Scientist: The binder covers a strand, nearby loops and helical surface on a C-type lectin domain-containing protein from oysters (Ostreidae).

The target sequence is MVSGRKYCQNYLIKRQNRRVSNWEDAKFQCERKGMSLVKIDNMEEDAFLRSFLERENPGFNADGWFIGGKYSNGRWTWSDGSPMVYQNFPGSNRFNARAQEVTNYAFIMKRGYQWGYVSPFGTQRMGYICESTRC

The starting minibinder, 92 residues long, is PLSITYRISRAGWRPDRSPDERRAFLAFLPIAARAADAVAGEFEEVEVDASSPSAVRFLLRRDGRWLRVRLDPDRGPTLDEVVAEIRRLARR

Modelled complex:
Amino acid sequence: MVSGRKYCQNYLIKRQNRRVSNWEDAKFQCERKGMSLVKIDNMEEDAFLRSFLERENPGFNADGWFIGGKYSNGRWTWSDGSPMVYQNFPGSNRFNARAQEVTNYAFIMKRGYQWGYVSPFGTQRMGYICESTRC
Amino acid sequence: PLSITYRISRAGWRPDRSPDERRAFLAFLPIAARAADAVAGEFEEVEVDASSPSAVRFLLRRDGRWLRVRLDPDRGPTLDEVVAEIRRLARR
């Protein structure tokens, strides 16, 4: 359903960055480059990213990669404000239940490549993924 | 190094790419990542540009200068060959 964007998406994948301690920093770093934290709209895009992350992962020593999803006001939205229709959170309610009352931010987990979430006050080591649709 | 960055593009994954070219590219990605790790301490910044399956480029910054190294995944370079090429060019 994202036919016009299907092959024009470019990604910048940061393995680790000492300047980025949280999701808001990652968002800012993407925006500085004229990009946005990645919006993953469908299973095909998710699978494409996973295939790359699996291949380059051997030296990655962090919990995962921030993506553009934010939970607030009872719902997940992408950084452009659109609803997060496609999701890849595990079936466990543990992750969703923790997101209900505090702002949370989505990331791709290094283990299993499904999505996790973290509070704004986490100290986890994270990479992040920016995207641009310019060809 | 402050960071290691990868660039990729879906334009390089068009359906008309040959399976052998895709396979060679995918096999090279972990080699490129290990090479970046192996040289990371020698550079201030390391970027691996894998946005095209026909060429993988390392962009490495040291002493205010950028070094550019182009590798062809179809040639099947080994980890040792990639690292040696980066270090050879860095000595110039």

How do they meet?

Colleague: All structures and outcomes here are computed, not measured. The binder's first strand pairs with the target, its Ile4, Tyr6 and Ile8 making backbone hydrogen bonds to target Arg15, Ile13 and Tyr11. In the following loop, binder Arg10 forms a salt bridge with target Glu44, while the binder's first helix rests against target Phe52, Arg55 and Glu56. Each variant is built on the best design so far, the template, and compared with it.

Scientist: Rate asparagine in place of Thr5, aspartate in place of Ser9 and glycine in place of Ala11 in the binder: helps, hurts or neutral?

Colleague: Hurts badly, by prediction. In the template, Thr5 and Ser9 hydrogen-bond to target Lys14 and Asn10, and the Ala11 backbone bonds to target Tyr7. The variant has no reliable placement, so its contacts are unknown.

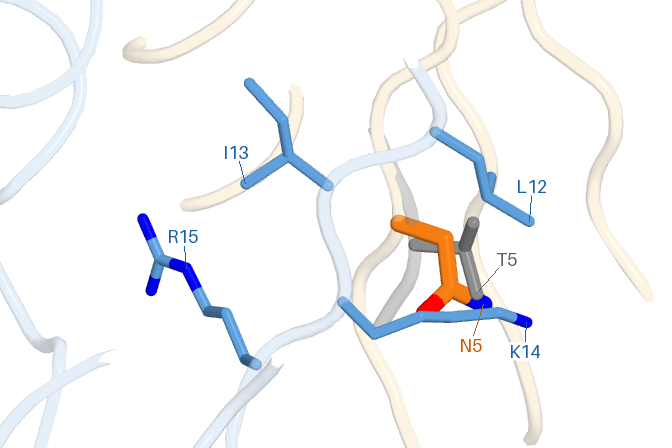
Asparagine in place of binder Thr5, with the old side chain gray, the new one orange and target Leu12 through Arg15 blue. Here and below, any dashes link polar atoms that lie close in one sampled model; the description keeps to bonds found in a majority of the models.

Scientist: Does tryptophan in place of Ile4, with leucine in place of Ser9, lose or gain affinity?

Colleague: It loses a great deal of predicted affinity. Binder Ile4 normally lies against target Arg15, and leucine lacks the hydroxyl that serine offers target Asn10. No convincing complex emerges to show which mutation matters.

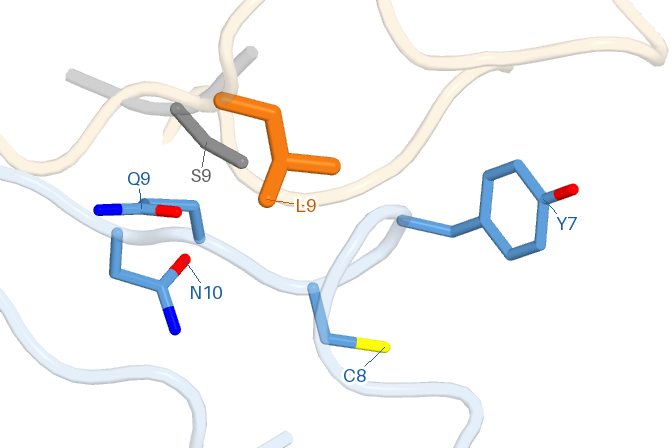
Leucine in place of binder Ser9, with target Tyr7 through Asn10.

Scientist: Is valine in place of Ile8, with glutamate in place of Arg10, better, worse or the same?

Colleague: Worse, as modelled. The smaller valine keeps its backbone pairing but loses target Ile13 and Phe48. Glutamate retains only a contact with target Phe48, giving up arginine's hydrogen bonds and salt bridge. Its negative charge probably suits target Glu44 poorly, though either mutation could contribute.

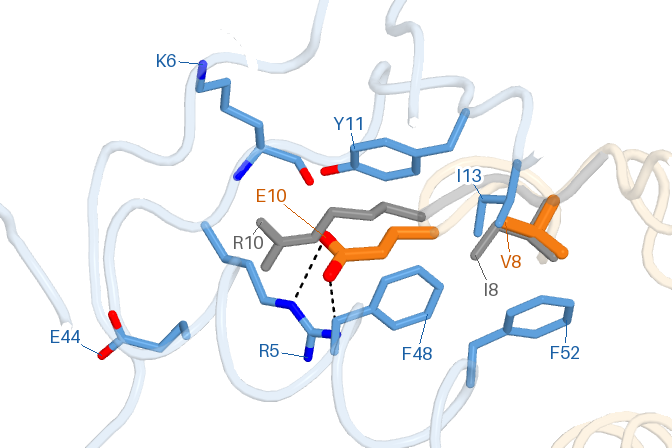
Valine in place of binder Ile8 and glutamate in place of Arg10, with target Ile13, Glu44 and Phe48.

Scientist: Does tyrosine in place of Ser3, with tryptophan in place of Ile4, outperform the template?

Colleague: No, it is predicted to underperform severely. The template residues hydrogen-bond to target Lys14 and Arg15. Large rings may fit this end of the strand poorly, but the variant's position is too uncertain to tell.

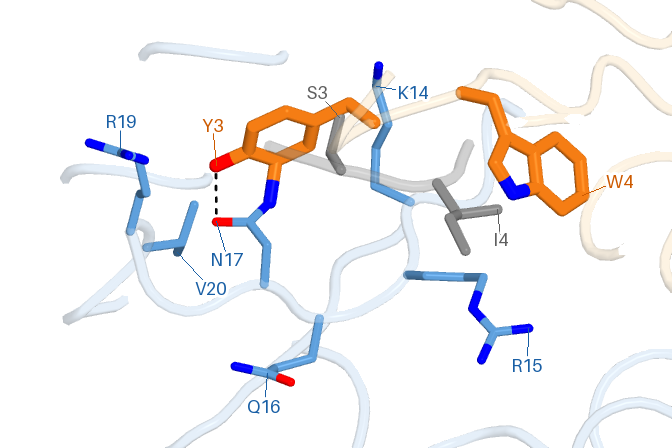
Tyrosine in place of binder Ser3 and tryptophan in place of Ile4, with target Lys14 through Asn17.

Scientist: How do you rate aspartate in place of both Ser9 and Arg10?

Colleague: It hurts predicted binding greatly, leaving no dependable arrangement. Those binder residues ordinarily bond to target Asn10 and Glu44 respectively. Adding negative charge near that glutamate plausibly turns attraction into repulsion.

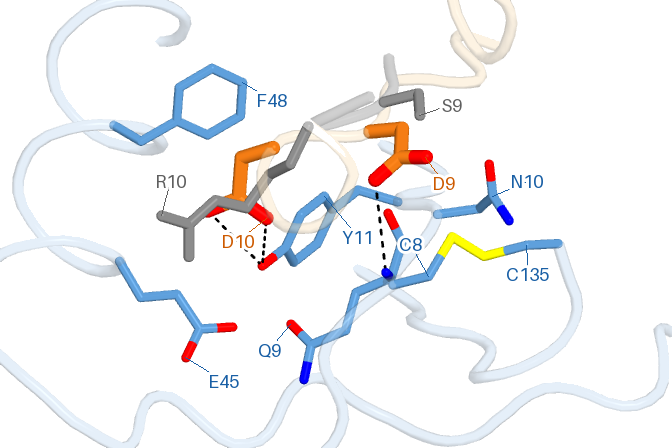
Aspartate in place of binder Ser9 and Arg10, with target Gln9, Asn10, Glu45 and Phe48.

Scientist: Is affinity lost or gained with valine in place of Tyr6, phenylalanine in place of Arg7 and glutamine in place of Ile8?

Colleague: Computed affinity falls sharply, and the new contacts cannot be trusted. In the template, Arg7 only grazes the target, but Tyr6 and Ile8 both cover target Phe52. Shrinking one and making the other polar may spoil that hydrophobic cover.

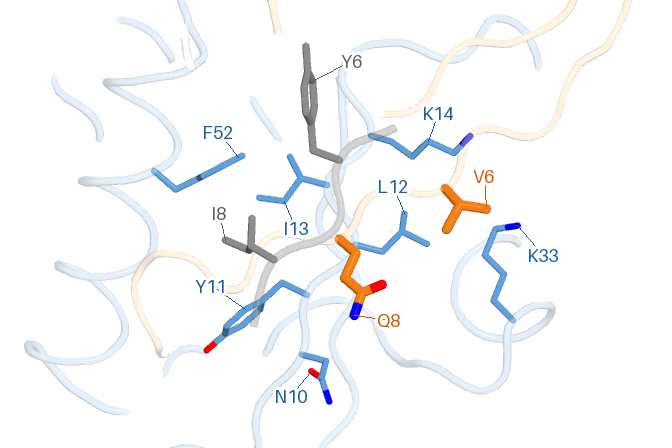
Valine in place of binder Tyr6 and glutamine in place of Ile8, overlaid on the template's pose, with target Tyr11, Ile13 and Phe52.

Scientist: Glycine in place of Arg7 and histidine in place of Arg10: better, worse or the same?

Colleague: Far worse in the prediction, with no clear docking. Binder Arg7 has little contact to lose, but flexible glycine can weaken a strand. Histidine, shorter and mostly neutral, is unlikely to reproduce the salt bridge to target Glu44.

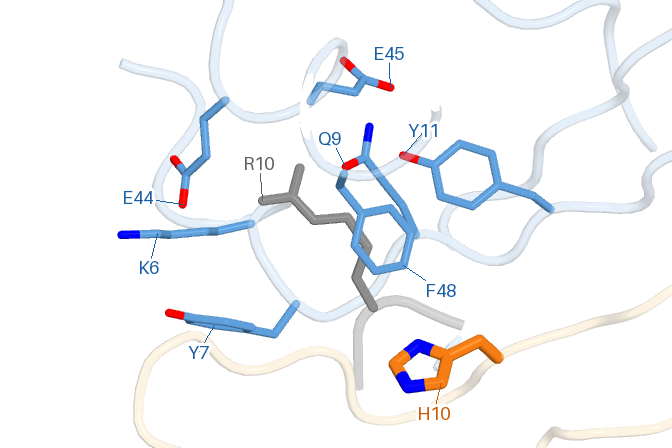
Histidine in place of binder Arg10, overlaid on the template's pose, with target Gln9, Glu44 and Phe48.

Scientist: Does lysine in place of Leu2, with tryptophan in place of Leu26, outperform the template?

Colleague: Yes, it is predicted to. On the binder's helix, Leu26 touches only target Arg55, whereas tryptophan also reaches target Phe48, Ser51 and Phe52. A broad ring seems suited to that partly aromatic surface. Binder Lys2 adds a backbone hydrogen bond to target Asn17, so the credit cannot be separated. Both mutations enter the template.

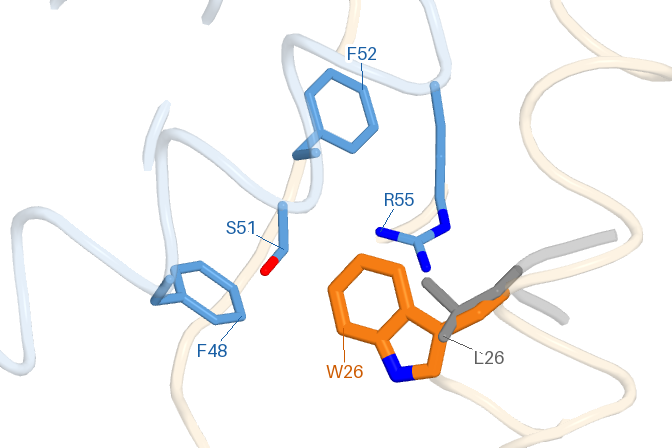
Tryptophan in place of binder Leu26, with target Phe48, Ser51, Phe52 and Arg55.

Scientist: Rate leucine in place of Tyr6, histidine in place of Arg7 and tyrosine in place of Ala11.

Colleague: Together they hurt modelled binding heavily. The binder gives up a ring that lies against target Arg15, Phe52 and Glu56, and gains bulk where its loop bonds to target Tyr7. Either might matter, but there is no credible bound structure to inspect.

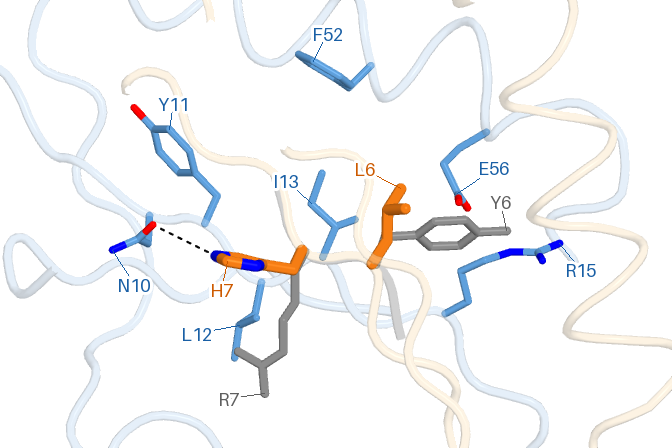
Leucine in place of binder Tyr6 and histidine in place of Arg7, with target Leu12, Arg15, Phe52 and Glu56.

Scientist: Does leucine in place of Ile4, with lysine in place of Arg7, lose or gain affinity?

Colleague: Neither, as predicted affinity is about level. Leucine keeps the contacts with target Arg15 and extends them to Gln16, while lysine settles against target Leu12. Both preserve side-chain character, which may explain the tolerance. The added contacts bring no evident gain, and the template stays.

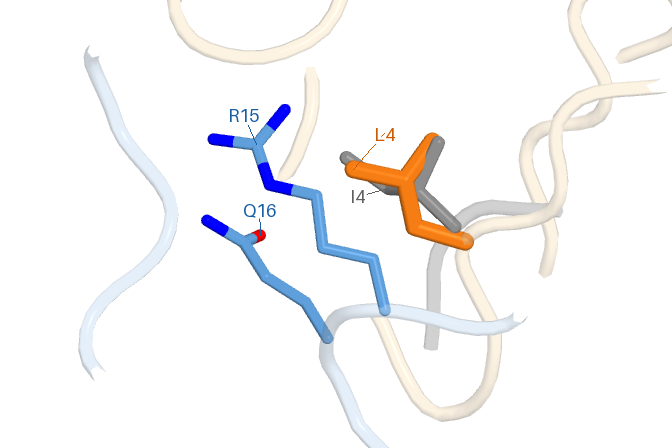
Leucine in place of binder Ile4, with target Arg15 and Gln16.

Scientist: Is the binder better, worse or the same with glutamine in place of Pro1 and glutamate in place of both Arg10 and Trp26?

Colleague: It is expected to be much worse. Binder Glu26 merely brushes target Arg55, abandoning tryptophan's broad contact. Binder Glu10 keeps a backbone bond to target Gln9 but leaves target Glu45, perhaps through repulsion. The binder's tip also loses its hydrogen bonding to target Asn17.

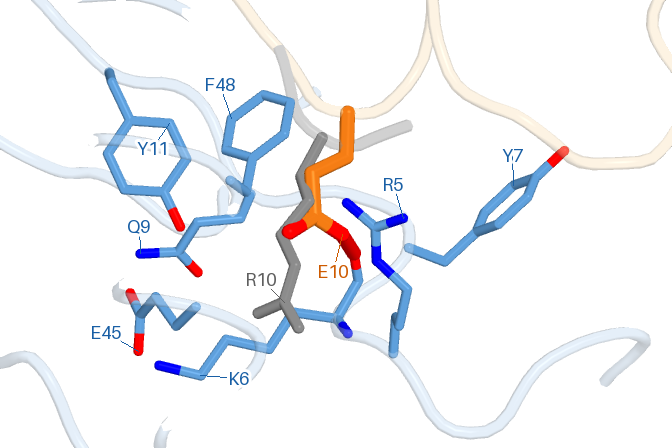
Glutamate in place of binder Arg10, with target Lys6, Gln9, Glu45 and Phe48.

Scientist: Does valine in place of Ile4, with threonine in place of Arg7, beat the template?

Colleague: No, its predicted binding falls far short. Valine keeps the backbone bond to target Arg15 but no longer packs against it, possibly for lack of reach. Threonine, like the arginine, hardly meets the target. Elsewhere, binder Lys2 loses target Asn17 and binder Trp26 loses target Phe48.

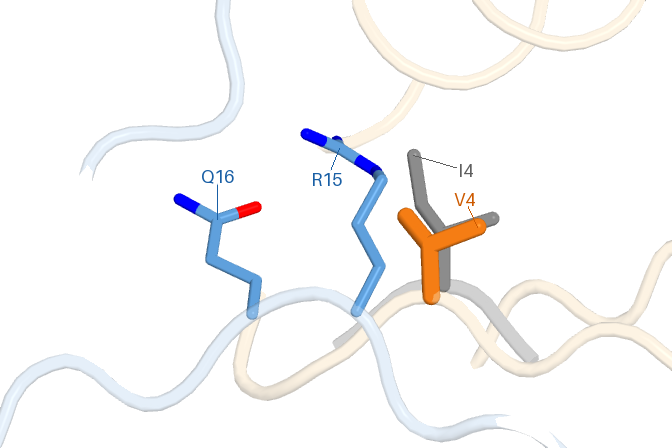
Valine in place of binder Ile4, with target Arg15 and Gln16.

Scientist: Tyrosine in place of both Ile8 and Ala11: helps, hurts or neutral?

Colleague: Hurts a lot, according to the prediction. Binder Tyr8 loses isoleucine's packing against target Tyr11 and Phe48, and binder Tyr6 comes off target Phe52, suggesting the extra ring fits poorly. The loop tyrosine touches target Arg5 and Cys8 but lacks alanine's backbone bond to target Tyr7.

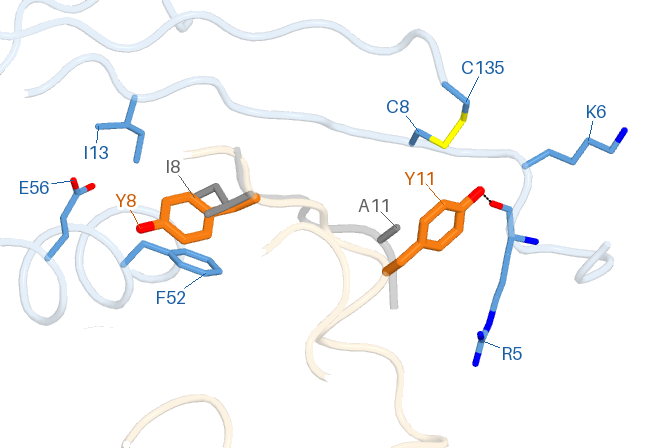
Tyrosine in place of binder Ile8 and Ala11, with target Arg5, Cys8, Ile13 and Phe52.

Scientist: Does affinity rise or fall with threonine in place of Ser3, aspartate in place of Thr5 and leucine in place of Trp26?

Colleague: Modelled affinity falls steeply. Aspartate turns a hydrogen bond with target Lys14 into a salt bridge, but binder Thr3 leaves that lysine for target Asn17, and leucine reaches only target Arg55. The new charge pair apparently cannot offset the losses.

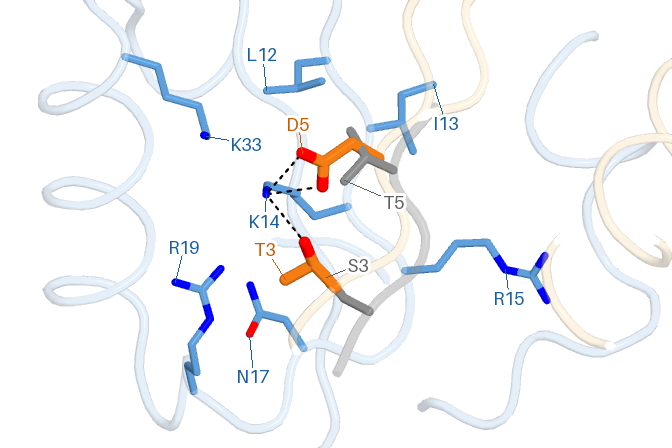
Threonine in place of binder Ser3 and aspartate in place of Thr5, with target Leu12, Lys14 and Asn17.

Scientist: Is leucine in place of Ile8, with aspartate in place of Ser9, better, worse or the same?

Colleague: Far worse, as computed. Leucine keeps all of isoleucine's partners, whereas aspartate loses serine's hydrogen bond to target Asn10. That casts suspicion on aspartate without clearing leucine. Binder Lys2 and Trp26 also lose target Asn17 and Phe48 respectively.

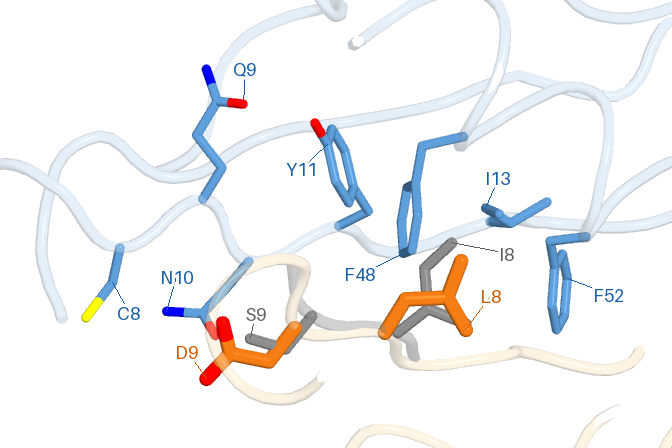
Leucine in place of binder Ile8 and aspartate in place of Ser9, with target Asn10, Tyr11, Phe48 and Phe52.

Scientist: Does a variant with leucine in place of Lys2, phenylalanine in place of Tyr6 and serine in place of Ala11 outperform the template?

Colleague: Yes, predicted binding improves. Phenylalanine keeps tyrosine's contacts with target Ile13, Arg15, Phe52 and Glu56, so the hydroxyl looks dispensable. Serine trades a backbone bond for packing against target Tyr7 and Cys8, leucine gives up the bond to target Asn17, and binder Arg7 gains target Leu12. These contacts single out no cause, and all three mutations join the template.

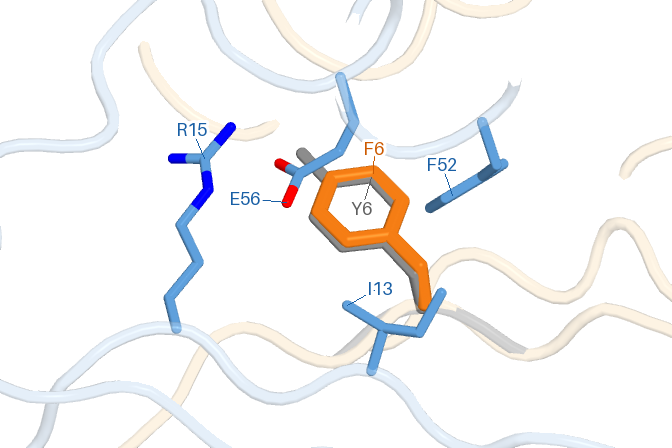
Phenylalanine in place of binder Tyr6, with target Ile13, Arg15, Phe52 and Glu56.

Scientist: Rate lysine in place of Leu2, tyrosine in place of Phe6 and leucine in place of Trp26.

Colleague: They hurt predicted binding severely. In this template Trp26 lies against target Ser51 and Arg55, while leucine there finds no lasting contact. Tyrosine loses target Arg15 and Glu56, and lysine only skims target Asn17. Since binder Lys2 and Tyr6 both belong to an earlier template, the missing tryptophan seems the likeliest cause.

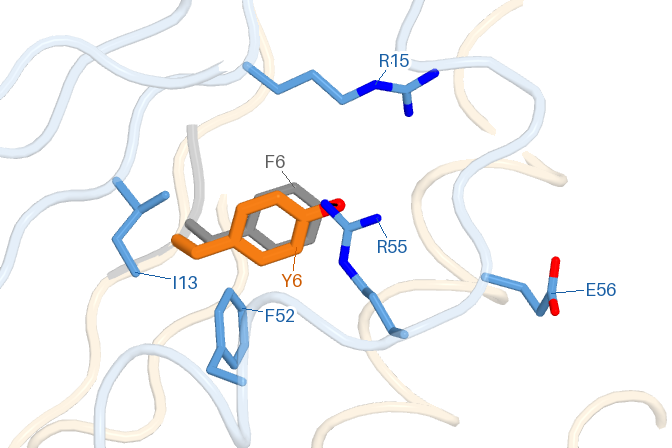
Tyrosine in place of binder Phe6, with target Arg15, Phe52, Arg55 and Glu56.

Scientist: Is affinity gained or lost with tyrosine in place of Phe6, alanine in place of Ser11 and arginine in place of Pro30?

Colleague: Lost, in the prediction. Tyrosine keeps the same partners, but alanine lacks serine's packing against target Tyr7 and Cys8. Arginine scarcely reaches target Arg55, where proline rests, and binder Leu29 loses that contact too. Repulsion between the arginines may contribute. The template stands.

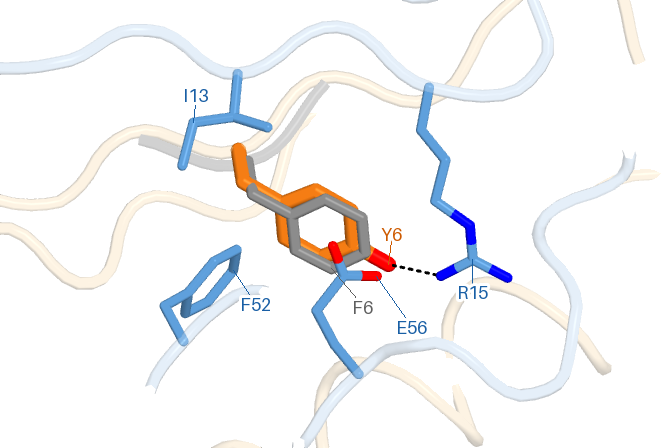
Tyrosine in place of binder Phe6, with target Ile13, Arg15, Phe52 and Glu56.

Scientist: Which design is best overall?

Colleague: The one with phenylalanine in place of Tyr6, serine in place of Ala11 and tryptophan in place of Leu26. It is predicted to bind far better than the start, with a confidently modelled interface.

Its sequence is PLSITFRISRSGWRPDRSPDERRAFWAFLPIAARAADAVAGEFEEVEVDASSPSAVRFLLRRDGRWLRVRLDPDRGPTLDEVVAEIRRLARR

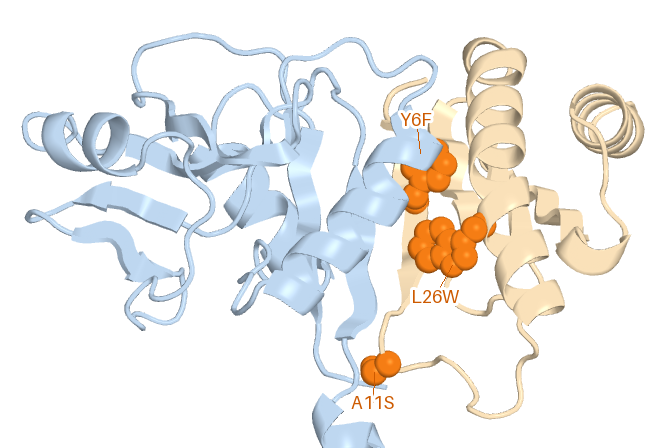
The whole final complex, with the target pale blue, the binder pale orange and side chains that differ from the start as orange spheres.

Scientist: What does this target want from a binder?

Colleague: The predictions favor a paired strand with well-fitted hydrophobic side chains: isoleucine or leucine at binder position 4 against target Arg15, a ring such as phenylalanine at 6 over target Phe52, and isoleucine at 8 among target Tyr11, Ile13, Phe48 and Phe52. They also favor binder Thr5 and Ser9 for hydrogen bonds, Arg10 facing target Glu44, a small residue such as serine at binder position 11, and tryptophan at 26 against the target's helix.

Most of this is inferred from combined mutations. With that caution, the predictions argue against acidic residues at binder positions 9 and 10, bulky rings at 4, 8 or 11, shrinking 4 or 8 to valine, and giving up the rings at 6 and 26.